# Reading the interface between a minibinder and PP_1324

The target is the UPF0102 protein PP_1324.

Target sequence: MMAAASPTRAGQAAETQALEYLQGQGLQLLARNWRCKGGELDLVMLDADTVVFVEVRYRLHAGFGGALDSIDGRKQKRLVLAATLFLQKEAHWGNYPCRFDVVALQGSHHAGRPLQWLKNAFEC

Starting binder sequence: MLRYRFRFDLEKTEDGIIIYLYVYYEDEDGDKFIQEVKTYYFDKDLNFLSDKTEYPGKFVKRRR

Modelled complex:
């Protein structure tokens, strides 16, 4: 991968940080960057008896107070599609209950909370 | 302890797919209460078409 300073590279580093944080909280990685036609899943984790679809958000600047917004309606539809197809293809997990979480990270630690984890961020 | 849980079902049709999202909670006895059902319609190319939300008035733990 090119080492050029781009938002995509910083976003991948943020995704790795989110993964390591969640693993430290006891969650097990099931899939990373899972793609299908029509959608993608950043992280798929297992938290005890629940499959957790995690959306990782990276912000370059500190100070945006509403950084941990729920998943918006357009993203919800793509996420629902991707999550459903994942569970169909990965039949072992297909009967587990699931939830959707957001992990938000900032590129500098000026906000004093460099990582925030919002459980059950999926609202209709 | 009451918290939301999700389950998905998928149905293939001649015109695309239908995804059912069941939003439910469990009581202490393990009984499931379906709070709402969201139905998402996609075409054959997996483009979103429409959705609807229903609020069942009774236990509906059915396979169709």
């Amino acid at each position: 991968m090119m080492a050029a300073a781009s938002p995509t590279r910083a976003g991948q580093a943020a995704e790795t940080q989110a993964l390591e944080y969640l693993q430290g909280q006891g969650l097990q990685l099931l899939a990373r960057n899972w793609r299908c036609k029509g959608g993608e899943l950043d992280l798929v984790m297992l938290d005890a008896d629940t499959v957790v679809f995690v959306e990782v958000r990276y912000r370059l600047h500190a100070g945006f107070g509403g950084a941990l917004d729920s998943i918006d309606g357009r993203k919800q539809k793509r996420l629902v599609l991707a999550a459903t197809l994942f569970l169909q293809k990965e039949a072992h997990w297909g009967n587990y209950p699931c939830r959707f979480d957001v992990v938000a990270l900032q590129g500098s630690h000026h906000a004093g909370r460099p990582l925030q984890w919002l459980k059950n961020a999926f609202e209709c | 302890m009451l918290r939301y849980r999700f389950r998905f079902d998928l149905e293939k049709t001649e015109d695309g797919i239908i995804i059912y999202l069941y939003v439910y909670y469990e009581d202490e006895d393990g009984d499931k209460f379906i709070q709402e059902v969201k139905t998402y319609y996609f075409d054959k190319d997996l483009n979103f078409l429409s959705d609807k939300t229903e609020y069942p008035g009774k236990f509906v733990k059915r396979r169709r």

Every structure here is predicted, and every effect comes from a computed assessment of the interface, not from measurement.

## The binder's middle strands

What does I19P, in the binder's second strand, do to the starting design?

Result: The mutant ranks lower, and the starting design remains the parent sequence. Binder Ile19 rests against Val80, Leu81 and Thr84 on a target helix. With proline, the binder cannot be placed reliably, so its new contacts are unknown. Proline lacks a backbone amide hydrogen and may disturb the strand as well as the hydrophobic packing.

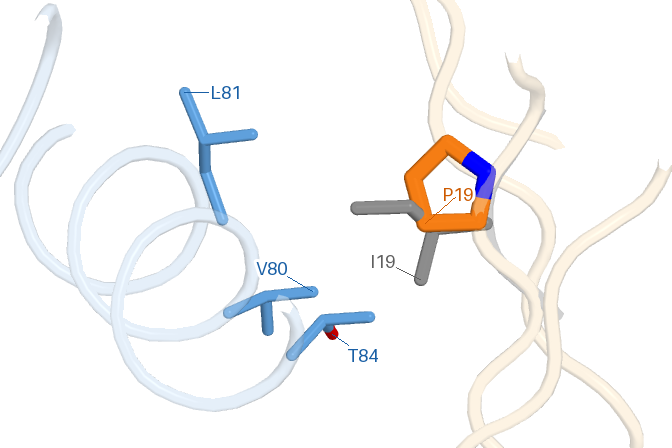
I19P laid onto the parent's pose near target Val80, Leu81 and Thr84, with the old side chain gray, the new one orange and target residues blue. Each close-up shows one of several predicted models, with close polar atoms joined by dashes; the description keeps to bonds found in a majority of the models.

How does I17Q+K38I, spanning the second and third strands, compare?

Result: Predicted binding is greatly reduced, and both changes are dropped. In the parent sequence, Ile17 grazes target Leu81 and Lys38 lies against target Cys124. The mutant has no dependable modelled arrangement, so contacts cannot explain the loss, and neither change can be blamed alone.

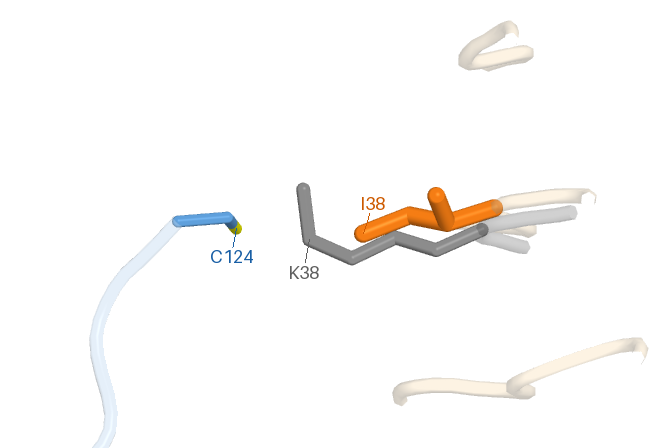
K38I laid onto the parent's pose beside target Cys124.

## The first strand and the target's hydrophobic patch

What happens when F8L replaces an aromatic ring in the first strand with a smaller aliphatic group?

Result: Predicted affinity is much higher, and this mutant becomes the parent sequence. Binder Phe8 touches Val80, Ala83, Thr84 and Leu87 on the target helix, plus Cys98 and Phe100 on a target strand. Leu8 keeps only Ala83, Leu87 and Cys98. Elsewhere, binder Arg7 gains a hydrogen bond to target Asn95, while binder Asp51 loses its salt bridge to target Lys77. The ring may be too bulky to let the binder settle well, even though it touches more of the target.

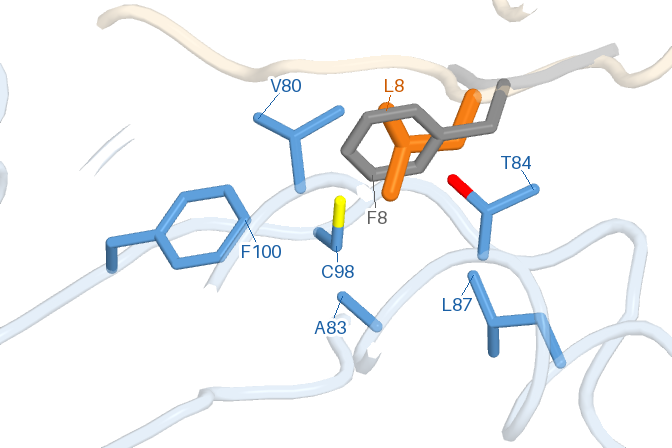
F8L among target Val80, Ala83, Thr84, Leu87, Cys98 and Phe100.

And if R7Y+L8F restores that ring and puts another beside it?

Result: The predicted effect is negative, so Arg7 and Leu8 stay. Binder Phe8 recovers its earlier contacts, while Tyr7 leans on target Pro97 in place of arginine's hydrogen bond to target Asn95. This agrees with a preference for less bulk at position 8, although the change at position 7 may also contribute.

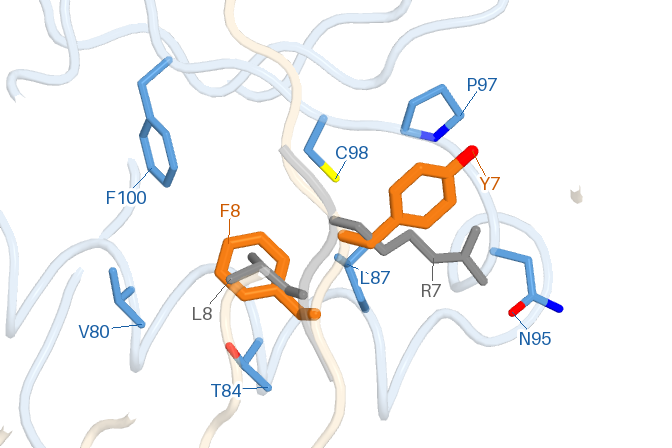
R7Y+L8F with target Val80, Thr84, Leu87, Asn95, Pro97, Cys98 and Phe100.

## Around the target's C-terminus and loops

What follows from reversing a charge in the third strand with E36K?

Result: Predicted binding is improved, and Lys36 joins the parent sequence. Like the glutamate, it lies against target Cys124, but it also donates a hydrogen bond to that residue's backbone. The bond gained earlier between binder Arg7 and target Asn95 is lost. Cys124 ends the target chain and follows Glu123, so either the new bond or relief of repulsion between negative charges could account for the gain.

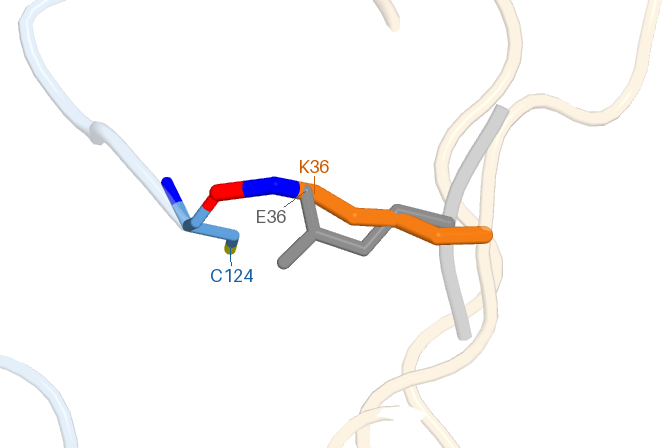
E36K beside target Cys124.

Does it matter if D45N neutralizes a charge in a binder loop?

Result: Predicted binding is essentially unchanged, and Asp45 stays. The aspartate forms a salt bridge with target Lys37, whereas asparagine finds no consistent partner. The bridge seems to add little, as is common when water competes for the charged groups.

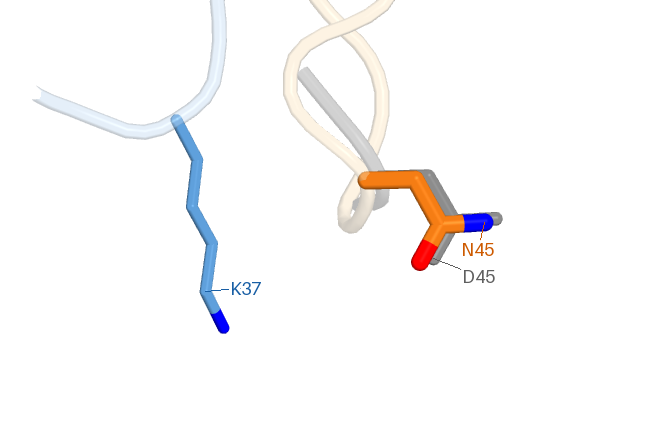
D45N near target Lys37.

## Side-chain shape and charge across the sheet

What does L8I do by moving the side chain's branch closer to the backbone?

Result: The mutant ranks about level with the parent sequence, which keeps leucine. Binder Leu8 now meets target Ala83, Thr84, Leu87 and Cys98, and isoleucine retains all but Ala83. The patch appears to accept either aliphatic shape.

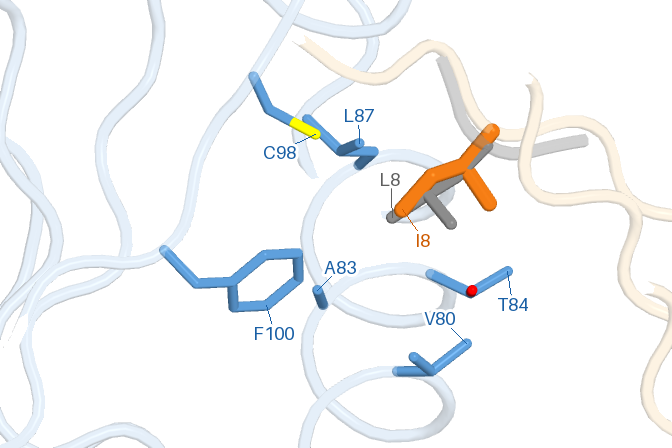
L8I among target Val80, Ala83, Thr84, Leu87, Cys98 and Phe100.

Suppose K36A trims the third-strand lysine to a methyl group: what then?

Result: The predicted effect is neutral, and Lys36 is retained. Alanine gives up both the packing and the hydrogen bond with target Cys124 at no evident cost. This suggests that E36K helps mainly by removing the glutamate.

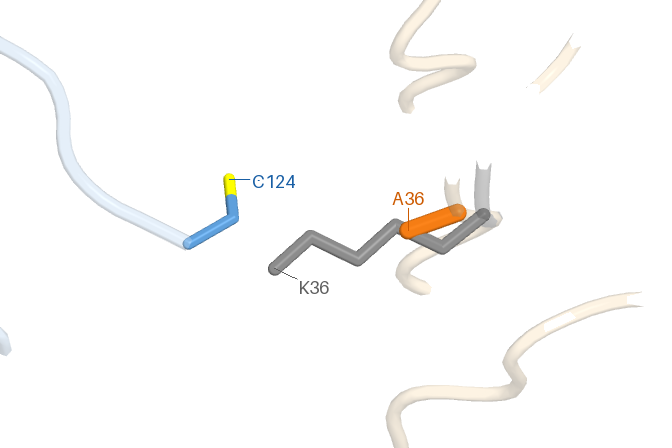
K36A beside target Cys124.

What about K36Q, a polar but uncharged option at the same position?

Result: Predicted affinity is again about the same, and the parent sequence stands. Gln36 only brushes target Cys124, without lysine's hydrogen bond, while binder Tyr4 gains contact with target Asn120 and a hydrogen bond to the backbone of target Phe122. Lysine, alanine and glutamine fare alike, plausibly because none is negatively charged.

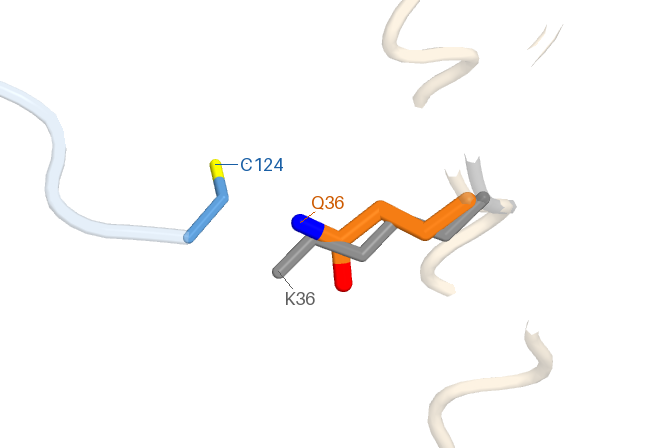
K36Q beside target Cys124.

How does the binder respond to D9K+L46G, one change in the first strand and one in a loop?

Result: It ranks lower, and neither change is kept. Binder position 9 is peripheral either way, with aspartate skimming target Thr84 and lysine skimming Thr84 and Asn95. Binder Leu46, however, lies against target Lys37 and Leu81, and glycine leaves only a faint touch on Leu81. Lost hydrophobic packing or a floppier loop is a plausible cause, though the changes are not tested separately.

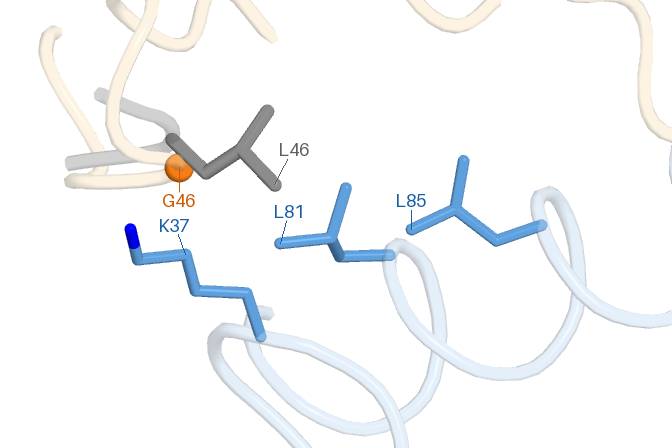
L46G near target Lys37, Leu81 and Leu85.

What happens when L8P+K36A pairs a proline in the first strand with alanine in the third?

Result: Predicted binding holds about steady, and the mutant is not adopted. Pro8 keeps target Thr84 and Leu87 but loses Ala83 and Cys98, and Ala36 again lets go of target Cys124. Proline is thus tolerated here, unlike at position 19. Avoiding bulk at position 8 may matter more than filling the patch.

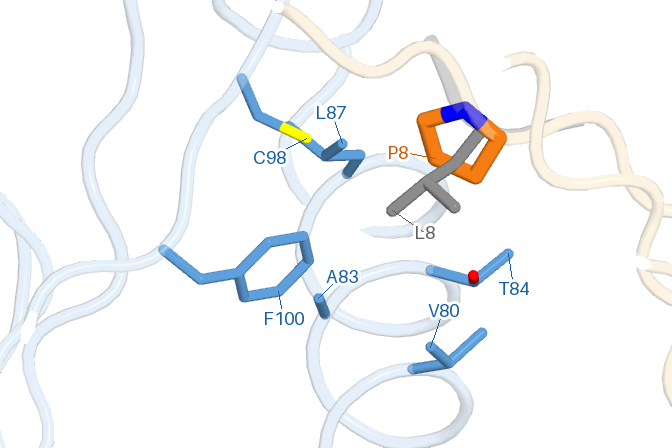
L8P among target Val80, Ala83, Thr84, Leu87, Cys98 and Phe100.

Where does R5H+R7N, which replaces two first-strand arginines, leave the design?

Result: It ranks about the same, and the arginines remain. Binder His5 keeps target Pro97 but loses arginine's salt bridge to Asp49 and hydrogen bond to Thr50. Binder Asn7 loses the hydrogen bond to the backbone of target Asn95 and only skims that loop. These polar links look specific, yet the prediction hardly depends on them.

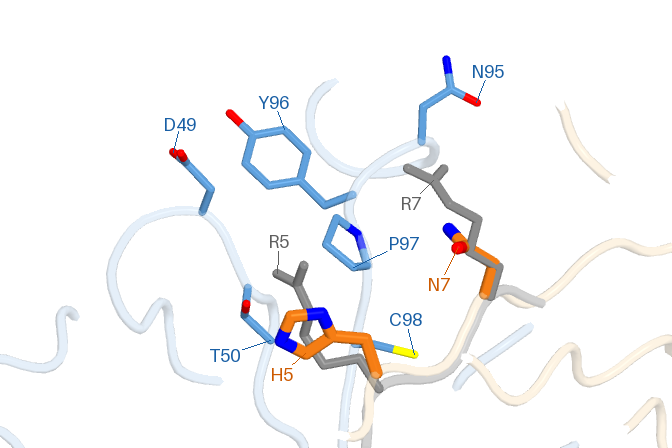
R5H+R7N with target Asp49, Thr50, Asn95, Tyr96, Pro97 and Cys98.

What comes of exchanging leucines in the first and second strands for other hydrophobic residues, in L10M+L21V?

Result: There is no clear shift in predicted affinity, so both leucines stay. Binder Met10 keeps target Gln88 and trades Thr84 for Leu85. The shorter Val21 keeps target Cys124 but no longer reaches Phe122, which binder Phe6 also releases. The packing here seems adaptable, although opposing effects could be cancelling.

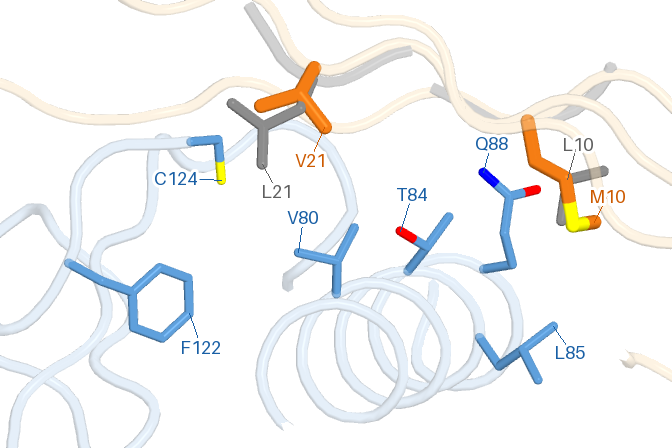
L10M+L21V with target Val80, Thr84, Leu85, Gln88, Phe122 and Cys124.

## The helix-facing surface and its surroundings

What does I19T do, keeping a branched side chain in the second strand but making it smaller and polar?

Result: Predicted affinity is lower, and Ile19 stays. Threonine still touches target Thr84 but loses Val80 and Leu81. Since threonine generally suits strands, the likely cause is lost hydrophobic contact with the helix, which could also contribute to the I19P outcome.

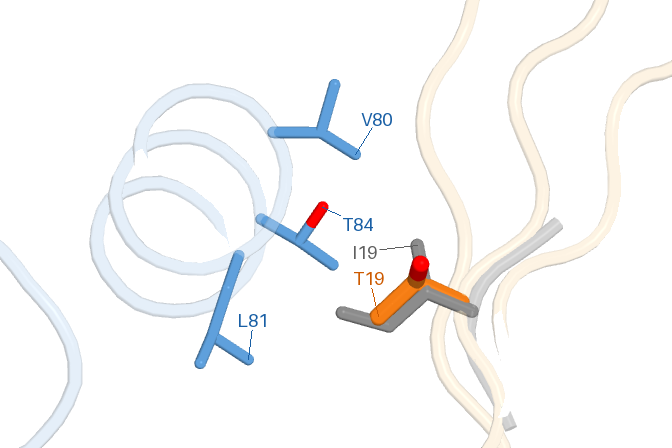
I19T facing target Val80, Leu81 and Thr84.

Does a charge reversal in a binder loop, E14K, make a difference?

Result: Predicted binding is effectively unchanged, and Glu14 is kept. Neither side chain has a persistent contact with the target. Set beside E36K, this suggests that the benefit of removing an acid depends on its location more than on the binder's overall charge.

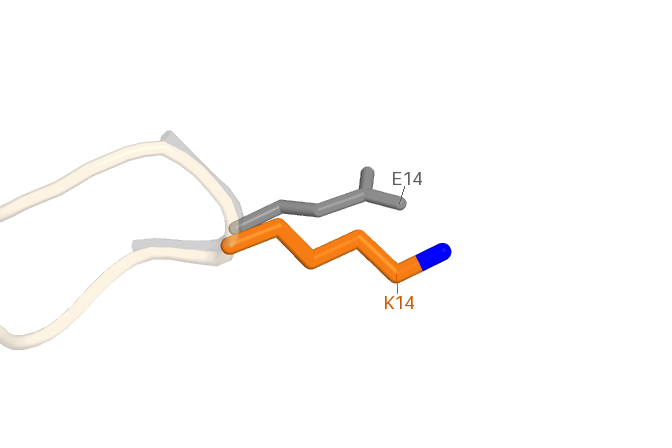
E14K, with no target residue close enough to be drawn.

And the opposite reversal, R5E, in the first strand?

Result: The mutant ranks alongside the parent sequence, which keeps Arg5. Glutamate still rests on target Pro97 but loses the salt bridge to Asp49 and the hydrogen bond to Thr50. As with histidine at this position, those bonds appear dispensable.

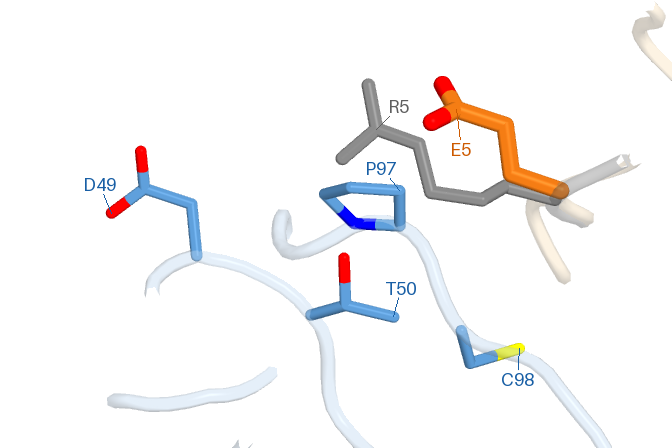
R5E near target Asp49, Thr50, Pro97 and Cys98.

How does I19M+Y40F fare, with an unbranched side chain in the second strand and a hydroxyl removed from the third?

Result: The predicted effect is strongly negative, and the mutant is set aside. In the parent sequence, Ile19 covers target Val80, Leu81 and Thr84, while Tyr40 lies against target Lys77 and Val80. The mutant's placement is too uncertain to read contacts from. Isoleucine's shape, tyrosine's hydroxyl or both may matter, since hydrophobic character alone is apparently not enough.

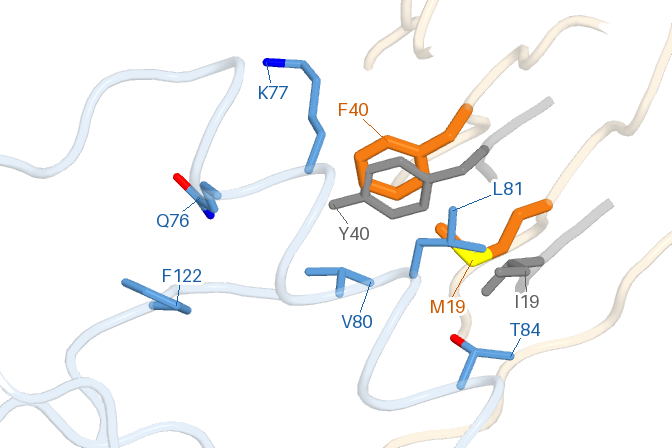
I19M+Y40F with target Gln76, Lys77, Val80, Leu81, Thr84 and Phe122.

## Along the strand pairing

What happens with F6Q+V23M, which makes a first-strand position polar and lengthens a second-strand side chain?

Result: The mutant ranks higher and becomes the parent sequence. Binder Gln6 preserves the backbone hydrogen bond with target Cys98 but gives up the ring's packing against Cys98, Arg99, Phe100, Phe122 and Cys124. Binder Met23 only grazes target Glu123, where valine touches Cys124.

Meanwhile, binder Arg3 gains a salt bridge to target Asp49, binder Arg7 a hydrogen bond to target Asn95, and binder Leu8 contact with target Phe100. Removing the ring may let the first strand seat better, but neither change can be credited alone.

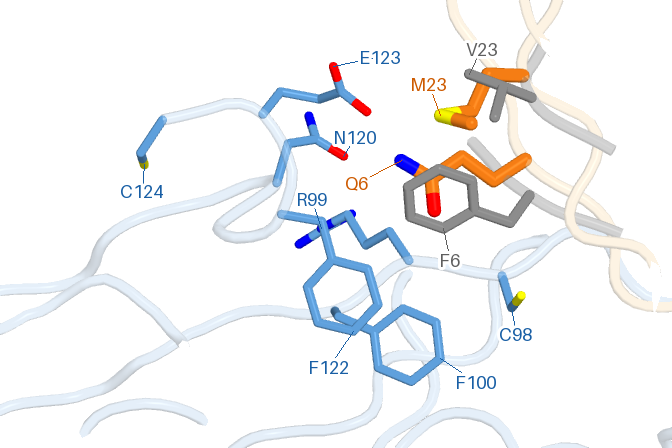
F6Q+V23M with target Cys98, Arg99, Phe100, Asn120, Phe122, Glu123 and Cys124.

What does a glutamine do farther along the same strand, in L10Q?

Result: Predicted binding is about unchanged, and Leu10 stays. Leucine touches target Thr84 and Gln88, while glutamine keeps the former and hydrogen-bonds to the latter. A backbone hydrogen bond between binder Asp45 and target Lys37 is lost. This partly polar stretch of helix seems to accept either kind of partner.

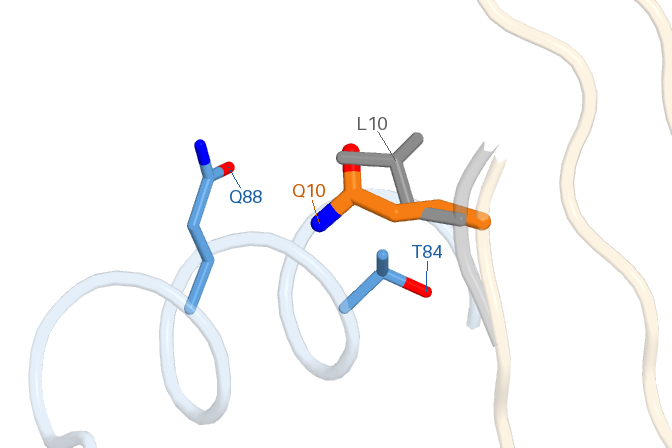
L10Q beside target Thr84 and Gln88.

## The whole interface

The best design carries F6Q+F8L+V23M+E36K. It ranks far higher than the start, and its interface is predicted with confidence.

Final binder sequence: MLRYRQRLDLEKTEDGIIIYLYMYYEDEDGDKFIQKVKTYYFDKDLNFLSDKTEYPGKFVKRRR

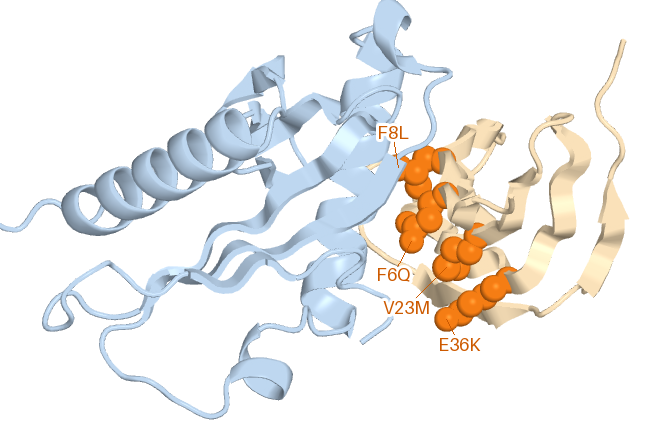
The final complex, with the target pale blue, the binder pale orange and side chains that differ from the start as orange spheres.

What, then, does this target want from a binder? The predictions favor well-fitted hydrophobic packing on the target helix around Lys77, Val80, Leu81 and Thr84, supplied by binder Ile19, Tyr40, Phe42, Leu46 and Phe48. The evidence is clearest for isoleucine at position 19. Tyr40 and Leu46 are changed only in pairs that rank lower, and Phe42 and Phe48 are untested.

Along the first strand, the predictions favor backbone pairing between binder position 6 and target Cys98, with a modest aliphatic residue such as leucine at position 8. Gln6 is favored in combination with Met23. Position 36 does about equally well with lysine, alanine or glutamine, and binder positions 5, 10, 14 and 45 tolerate the alternatives tried.

The predictions argue against phenylalanine at binder position 8, glutamate at position 36 beside the target's C-terminus, and proline or threonine at position 19. Overall, they favor preserving the fit against the helix over keeping any particular salt bridge.